# Side-chain requirements of an antibody Fv designed against a FeoA-like domain

A phenylalanine, projecting from a helix beside a β-strand, formed the centre of the modelled binding site. It belonged to the target, a bacterial ferrous iron transporter FeoA-like domain-containing protein, and the binder was an antibody Fv. All structures and binding outcomes described here were predicted by computation, and none was measured in an assay.

Target sequence: MNLLEAEEGKEYIVKEILTDDEELNAFLFSLGCYSGEPITVISHLKGGCVVSIKDGRYNMDTDLAKAISI

Starting design: VH: QVQLVQSGAEVKKPGASVKVSCKAFGYTDTTDNEHWVRQAPGQGLEWVGWISYNLSVRNYAQKFQGRVTMTRDTSISTAYMELSRLRSDDTAVYYCARSKRPGIKTSIWGQGTMVTVSS VL: DIQMTQSPSSVSASVGDRVTIACRASESIENEVNWYQQRPGKAPQLLIYATENLHSGVPSRFSGSGSGTDFTLTINSLQPEDFATYYCQQGLSSEPTFGGGTKLEIK

This is the structural model for those sequences.
């Protein structure tokens, strides 16, 4: 399942990031978004979702949220 | 040399919105992230947010959540910050700046855009 | 949020003086502090990143040190162009935060 299917407020563990963009993967890693790390969807939006990773909140678009397997 | 050139000063009424532009000239690193920082008259620097280079991730300071939208049009090398439901305490100079990663140094800054909110 | 506390808020000094500006974080930020200079009416400019690394083109009279929660910017042999406001900024957390600034004035 992916972030778009996640229950709001429930903590999940990232399984994998399904992108072939190495710079994006390095950027997400710098936020703490990578396999084995906790992630929570705070709210679903029309164009993606707001997620909580470590001490930060991030607006992720729909395509990226679909690429984050949990 | 890279240069960030911002749109001109704006005067707005409370409750309105403002959209500030930031155009990059010279060498453009397509993996740079765009930051926005503001400075109220006589005050220090306050971070507003950033948008990732590929437009898929945005991070806004808590106090601006729900009022700020950051976008980029890479075809014209231009980033935008839109702030809605303006209040008098939003009066500030708004700067754009670039970095490779969040939390990493911002070495290239725009000249600033004065936004004045008055009734 | 990580709070950054700068001291002093202002300092008066003469050309040729040595000045030290302190910055304290509310929790450990390892070595993730940056320093900016802002001249009146101008945008901030990066001086130092990751505590001690001089940004390209910054004179060697500027130096930074510290770790954990306590950091300093030192300016050796002040020059007329160094009279400005200086800001520290933590780059560790997802929400970068700035210190309140230190205004360096000519005595």
């Amino acid at each position: 399942m992916n972030l778009l299917e996640a229950e709001e407020g429930k903590e999940y563990i990232v399984k994998e990031i399904l992108t072939d963009d190495e710079e994006l993967n390095a950027f997400l890693f710098s936020l703490g978004c990578y396999s084995g790390e906790p992630i929570t969807v705070i709210s679903h939006l029309k164009g993606g979702c707001v997620v909580s990773i470590k001490d930060g909140r991030y607006n992720m678009d729909t395509d990226l949220a679909k690429a984050i397997s949990i | 040399q890279v240069q960030l050139v911002q749109s001109g000063a704006e005067v707005k009424k409370p409750g309105a919105s403002v959209k500030v532009s930031c155009k990059a000239f010279g060498y453009t690193d397509t993996t740079d992230n765009e930051h926005w920082v503001r400075q109220a008259p006589g005050q220090g620097l306050e971070w507003v947010g950033w948008i990732s280079y590929n437009l898929s991730v945005r991070n806004y300071a808590q106090k601006f959540q729900g009022r700020v939208t950051m976008t980029r049009d890479t075809s014209i090398s231009t980033a935008y910050m839109e702030l809605s439901r303006l209040r008098s305490d939003d009066t500030a100079v708004y700067y754009c700046a670039r970095s490779k990663r969040p939390g990493i140094k911002t070495s290239i800054w725009g000249q600033g855009t004065m936004v004045t909110v008055s009734s | 949020d990580i709070q950054m506390t700068q001291s002093p808020s202002s300092v008066s000094a003469s050309v040729g003086d040595r000045v030290t500006i302190a910055c304290r974080a509310s929790e450990s930020i390892e070595n993730e502090v940056n320093w900016y200079q802002q001249r009146p009416g101008k945008a901030p400019q990066l001086l130092i990143y990751a505590t001690e690394n001089l940004h390209s083109g910054v004179p060697s009279r500027f130096s930074g040190s510290g770790s954990g929660t306590d950091f300093t910017l030192t300016i050796n042999s002040l020059q007329p162009e160094d009279f400005a406001t200086y800001y520290c900024q933590q780059g560790l957390s997802s929400e970068p935060t700035f210190g309140g600034g230190t205004k360096l004035e000519i005595k």

Residues were numbered sequentially along each chain, without an antibody numbering scheme. In the starting model the phenylalanine, target F27, was surrounded by heavy-chain N33, W50, S52, V57 and P102, while the backbone of CDR-H2 paired with the target strand at N59 and D61. Each variant was made from, and compared with, the best design so far, termed the reference.

(1) Heavy-chain S52R, combined with light-chain S93A, came out far behind in the prediction. Heavy-chain S52 in CDR-H2 had rested against target F27, whereas light-chain S93 in CDR-L3 had only grazed target D55. The variant could not be placed reliably on the target. A long, charged arginine probably fitted poorly where a serine had met the aromatic ring, although the edits were not tested separately.

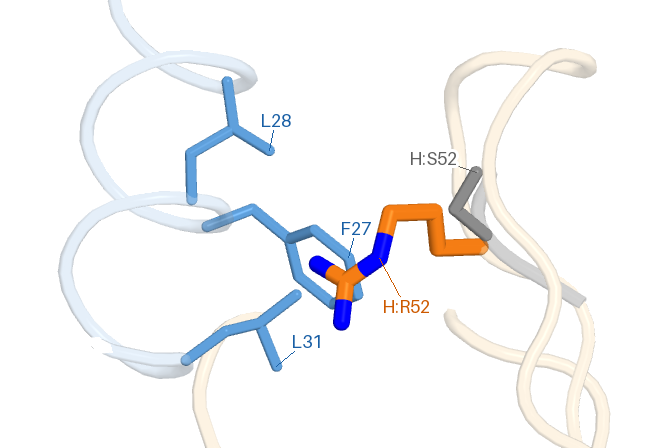
Heavy-chain S52R overlaid on the reference pose, with the old side chain in gray, the new one in orange and target F27, L28 and L31 in blue. These views use one predicted model apiece and draw its polar contacts as dashes; the description keeps to bonds found in a majority of the models.

(2) Heavy-chain S56D alone was predicted to destabilize the complex severely. This CDR-H2 serine had formed a backbone-to-backbone hydrogen bond with target D61 and lain against target L64. No dependable pose emerged with aspartate, which would plausibly be unwelcome between another carboxylate and a hydrophobic leucine.

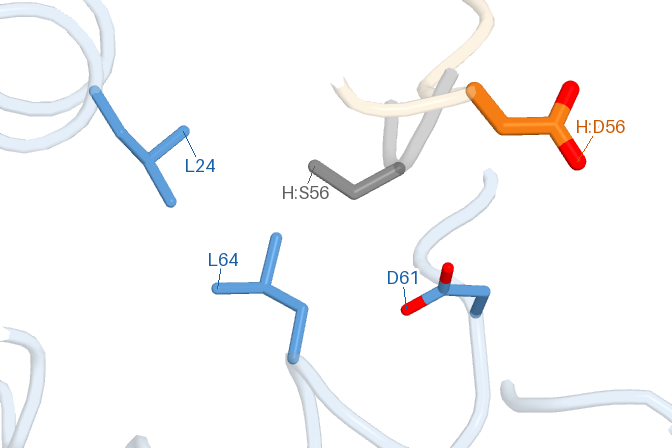
Heavy-chain S56D overlaid on the reference pose, near target L24, D61 and L64.

(3) With heavy-chain Y53V and light-chain S94A, the design fell behind in the prediction. Heavy-chain Y53 in CDR-H2 had hydrogen-bonded to target D21 and the backbone of target L24, while packing against target E23 and L24. Light-chain S94 in CDR-L3 had bonded to the backbone of target D55 and touched target Y58. Both edits removed a hydroxyl, but the variant's pose was uncertain and neither could be singled out.

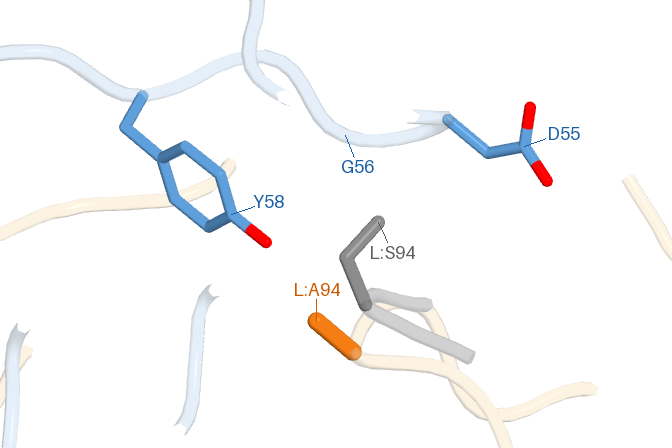
Light-chain S94A with target D55, G56 and Y58.

(4) Heavy-chain R58T alone was predicted to stabilize the complex and was carried forward. Arginine at this CDR-H2 position had paired with target N59 through the backbone. Threonine kept that pairing and added a hydrogen bond to the same residue, suggesting that a short polar side chain suited the closely apposed strands. Elsewhere, light-chain S94 exchanged its contact with target Y58 for packing and further hydrogen bonding at target D55.

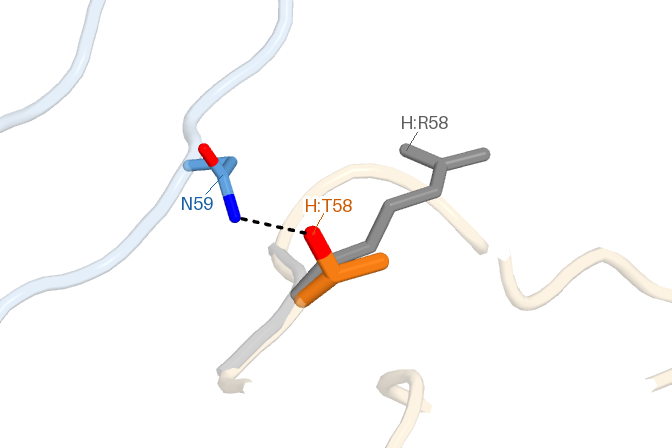
Heavy-chain R58T beside target N59.

(5) Heavy-chain Y53D, V57K, R101K and P102S together left the variant far behind in the prediction. In the reference, heavy-chain Y53 had engaged target E23 and L24, and heavy-chain V57 had lain against target F27 and Y58. In CDR-H3, P102 had covered target F27 and L31, while R101 only brushed target S30. The new contacts could not be established. Placing aspartate near an acidic patch and polar groups against hydrophobic residues offered likely explanations.

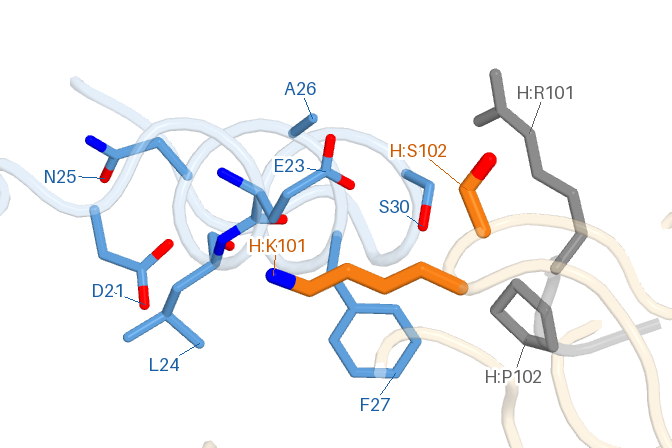
Heavy-chain P102S and R101K overlaid on the reference pose, with target residues including E23, A26, F27 and S30.

(6) Heavy-chain L55G with light-chain S94P came out ahead in the prediction, and both edits entered the reference. Heavy-chain position 55, in CDR-H2, made only marginal contact with target D61 before and after. Light-chain P94 gave up the serine's hydrogen bonds to target D55 and settled against target L31 and Y58. Its compact nonpolar ring may have matched that surface better, though glycine could also have helped by easing the CDR-H2 turn.

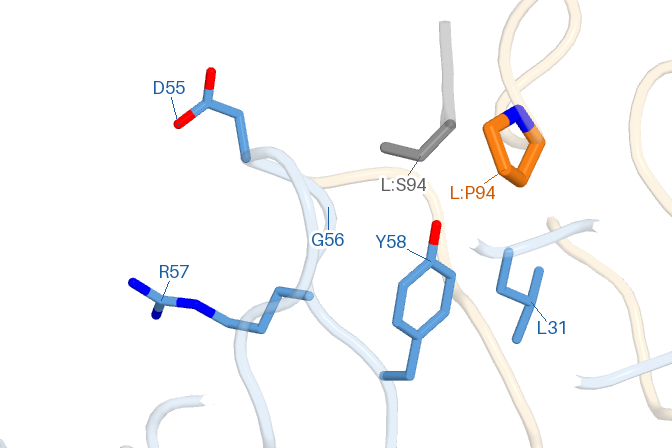
Light-chain S94P among target L31, D55, G56, R57 and Y58.

(7) The pairing of heavy-chain V57L and P102G was predicted to destabilize the complex greatly. Leucine stayed on target F27 and reached target M60 and L64, but left target Y58. Glycine merely skimmed target F27 and S30, where proline had packed against the phenylalanine. Light-chain P94 shifted from target L31 to G56, and a new salt bridge between heavy-chain R101 and target E23 did not compensate. Thinner coverage of the aromatic residues, or a looser CDR-H3, may have been responsible.

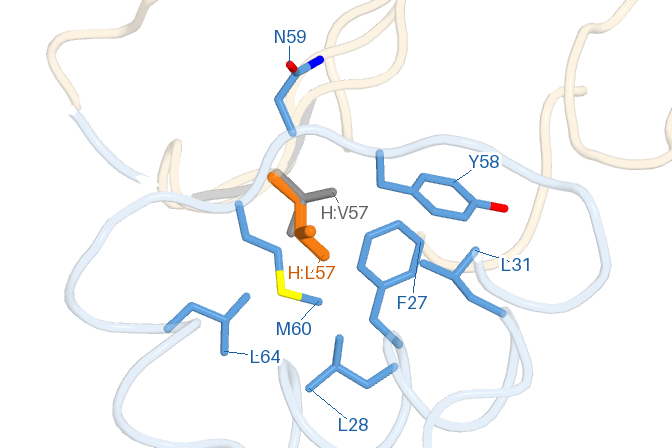
Heavy-chain V57L with target residues including F27, Y58, M60 and L64.

(8) A variant carrying heavy-chain T31K and R101G came out behind in the prediction. Lysine in CDR-H1 lay against target E23 as threonine had, without forming a salt bridge. Glycine lost the arginine's faint contact with target S30, and light-chain P94 again moved from target L31 to G56. These modest changes did not clearly identify a cause.

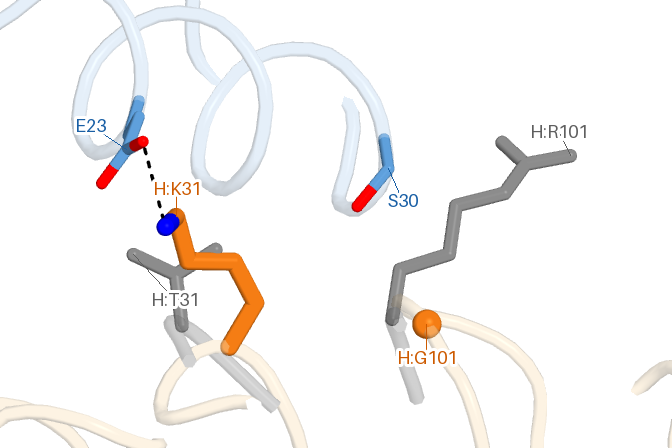
Heavy-chain T31K and R101G with target E23 and S30.

(9) Heavy-chain N33D, S56T and R101K, together with light-chain E95Y, were predicted to destabilize the complex. In CDR-H1, aspartate retained little of the asparagine's packing against target F27. Threonine preserved the backbone bond to target D61 and the contact with target L64, adding packing against D61, while lysine found no lasting partner. The CDR-L3 tyrosine turned glancing contacts into packing on target G56 and a hydrogen bond to the backbone of target R57, but light-chain P94 left target L31 for D55 and G56. Losses on the hydrophobic patch may have outweighed the gains at its rim.

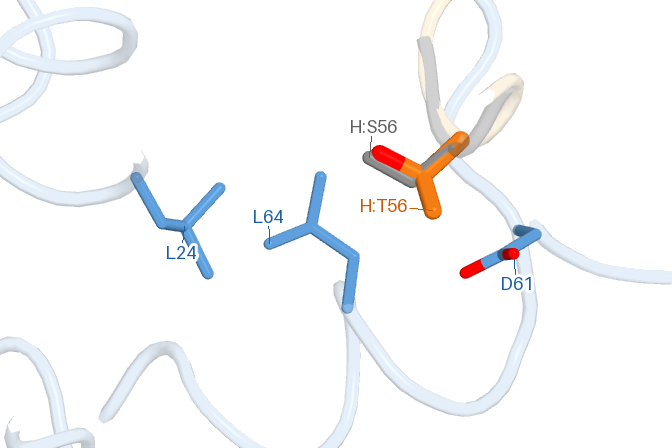
Heavy-chain S56T near target L24, D61 and L64.

(10) Heavy-chain N33F and V57M, together with light-chain E30N and L92D, put the variant ahead in the prediction, and it became the reference. Methionine kept the valine's contacts with target F27 and Y58 and extended to target L28, M60 and L64. Its flexible, unbranched side chain apparently reached between helix and strand without giving up target Y58, as leucine had. Heavy-chain F33 offered target F27 an aromatic neighbour, and heavy-chain R101 also gained contact with that ring, although heavy-chain S52 lost it and W50 left target L31. The light-chain positions, in CDR-L1 and CDR-L3, had no persistent target contact before or after. Fuller hydrophobic packing was the likeliest explanation, but no edit was isolated.

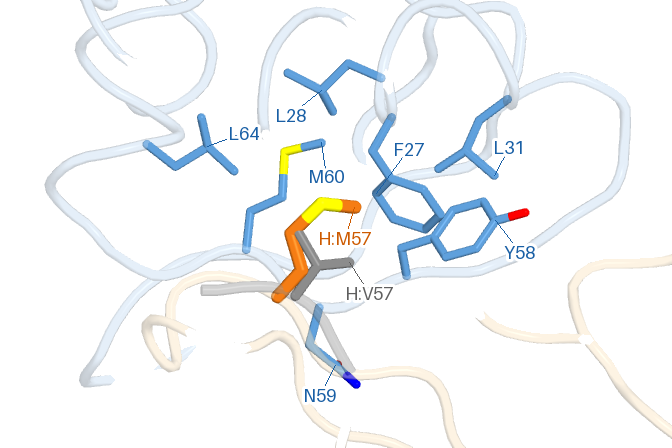
Heavy-chain V57M with target residues including F27, L28, Y58, M60 and L64.

(11) Combining heavy-chain F33Y, Y53F, T58Q and R101G was predicted to destabilize the complex markedly. Heavy-chain Y33 still met target F27, but F53, lacking the hydroxyl, lost the hydrogen bonds to target D21 and L24 and the packing against target E23. Glutamine kept the backbone pairing with target N59 but replaced the threonine's additional hydrogen bond with simple packing. Glycine removed the arginine's contacts with target A26 and F27, while light-chain P94 gained one with target D55. The losses probably accumulated.

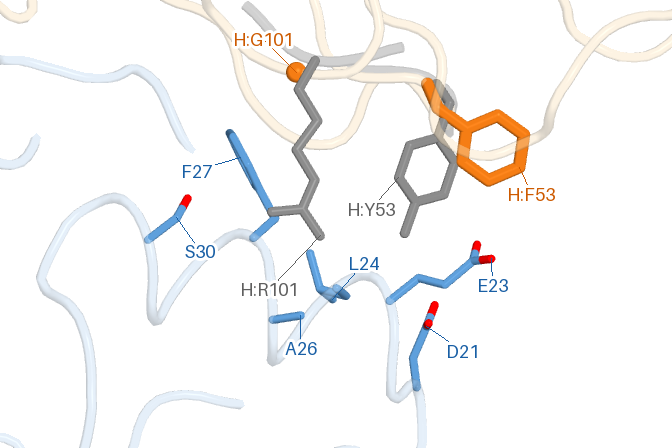
Heavy-chain Y53F and R101G with target D21, E23, L24, A26, F27 and S30.

(12) Heavy-chain T106L came out about level in the prediction and was not retained. Neither residue at this CDR-H3 position made sustained contact with the target, so the added hydrophobic surface presumably had nothing to engage.

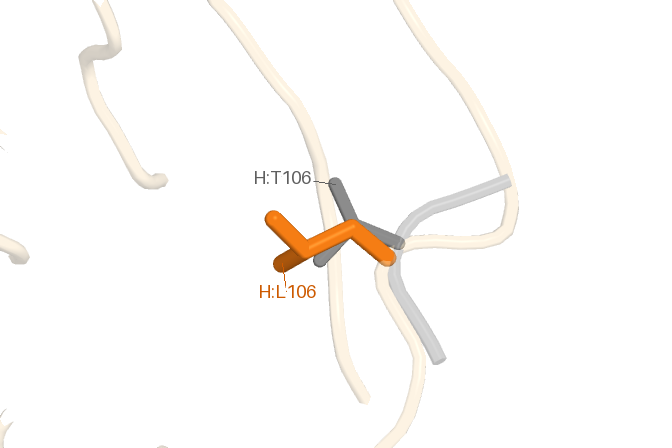
Heavy-chain T106L, with no target residue near enough to be drawn.

(13) Heavy-chain E34I placed the design behind in the prediction. Neither side chain at this CDR-H1 position steadily touched the target, yet heavy-chain R101 lost its packing against target F27. Direct contacts did not explain the result, and the glutamate may instead have supported the arrangement of the binding loops.

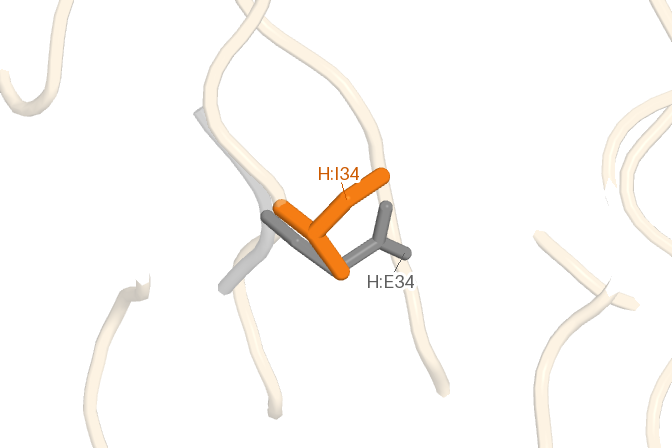
Heavy-chain E34I, with no target residue within drawing range.

(14) For heavy-chain S56Y, the prediction was a strongly destabilized complex. Tyrosine retained the backbone bond to target D61 and the contact with target L64, and also packed against D61, while heavy-chain R101 disengaged from target F27. Taken with the aspartate and threonine variants, this suggested that the position had little room for anything larger than serine.

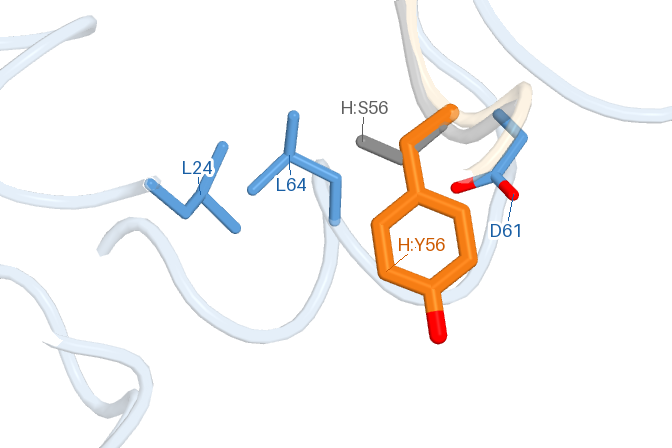
Heavy-chain S56Y beside target L24, D61 and L64.

(15) Heavy-chain R101E with light-chain P94F finished far behind in the prediction. Glutamate lost the arginine's packing against target A26 and F27, and phenylalanine lay on target D55 and G56 instead of L31 and Y58. Heavy-chain Y53 also lost its bond to the backbone of target L24. Both edits withdrew contacts from the hydrophobic patch, and the added negative charge may have been ill suited to the acidic end of the target helix.

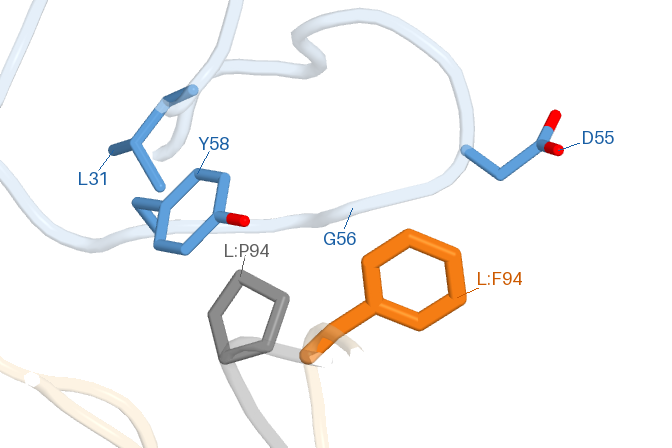
Light-chain P94F with target L31, D55, G56 and Y58.

(16) Heavy-chain N54R, S56D and R101Y, joined by light-chain E95R, were predicted to destabilize the complex severely. Heavy-chain N54 in CDR-H2 had only skirted target D21 and L24, and light-chain E95 had lacked a steady partner. Heavy-chain S56, however, had engaged target D61 and L64, and heavy-chain R101 had covered target A26 and F27. No trustworthy pose was obtained. S56D had been very damaging alone in an earlier reference and might have sufficed here, leaving the other edits unresolved.

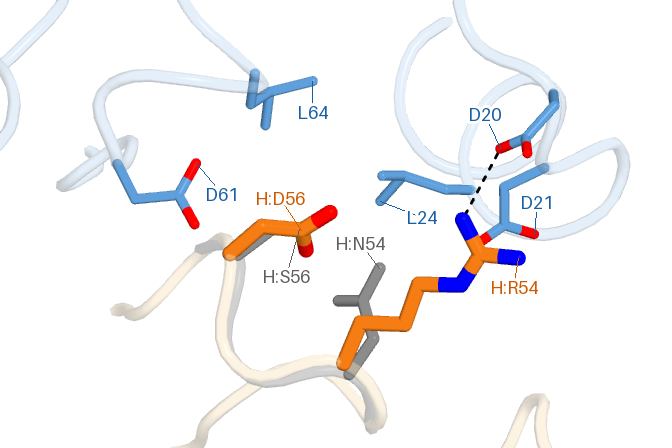
Heavy-chain S56D and N54R with target D20, D21, L24, D61 and L64.

The best design overall was variant 10, which came out far ahead of the starting design in the prediction and had a confidently modelled interface. It carried heavy-chain N33F, L55G, V57M and R58T, and light-chain E30N, L92D and S94P.

Final design: VH: QVQLVQSGAEVKKPGASVKVSCKAFGYTDTTDFEHWVRQAPGQGLEWVGWISYNGSMTNYAQKFQGRVTMTRDTSISTAYMELSRLRSDDTAVYYCARSKRPGIKTSIWGQGTMVTVSS VL: DIQMTQSPSSVSASVGDRVTIACRASESINNEVNWYQQRPGKAPQLLIYATENLHSGVPSRFSGSGSGTDFTLTINSLQPEDFATYYCQQGDSPEPTFGGGTKLEIK

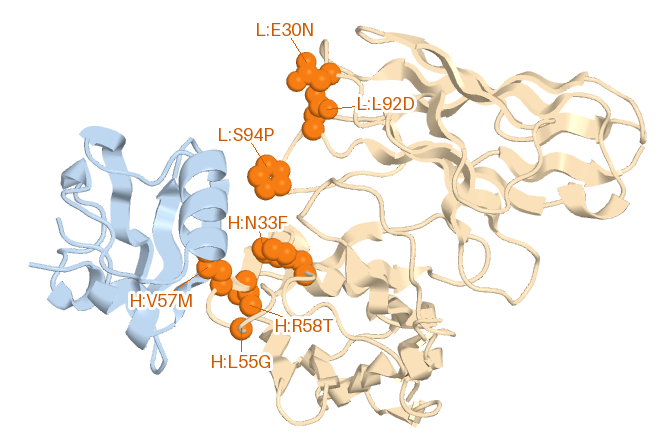
The whole final complex, with the target in pale blue, the binder in pale orange and the side chains that differ from the start as orange spheres.

Overall, the predictions favored a binder that enclosed target F27 and covered the adjoining hydrophobic surface. Heavy-chain F33 and W50 supplied aromatic rings, heavy-chain R101 and P102 added packing from CDR-H3, and a flexible methionine at heavy-chain 57 spanned helix and strand. A compact proline at light-chain 94 covered target L31 and Y58. Around this centre, the preferred polar residues were a tyrosine at heavy-chain 53 for target D21 and L24, a small serine at heavy-chain 56 for backbone pairing with target D61, and a threonine at heavy-chain 58 for target N59. Of these preferences, only those at heavy-chain 56 and 58 rested on single edits.

The predictions disfavored bulk or negative charge at heavy-chain 56, and isoleucine in place of heavy-chain E34, even though that residue lay outside the interface. Less directly, the combined edits argued against new charges beside target F27, removal of the heavy-chain Y53 hydroxyl, and trading coverage of the hydrophobic centre for contacts at its rim.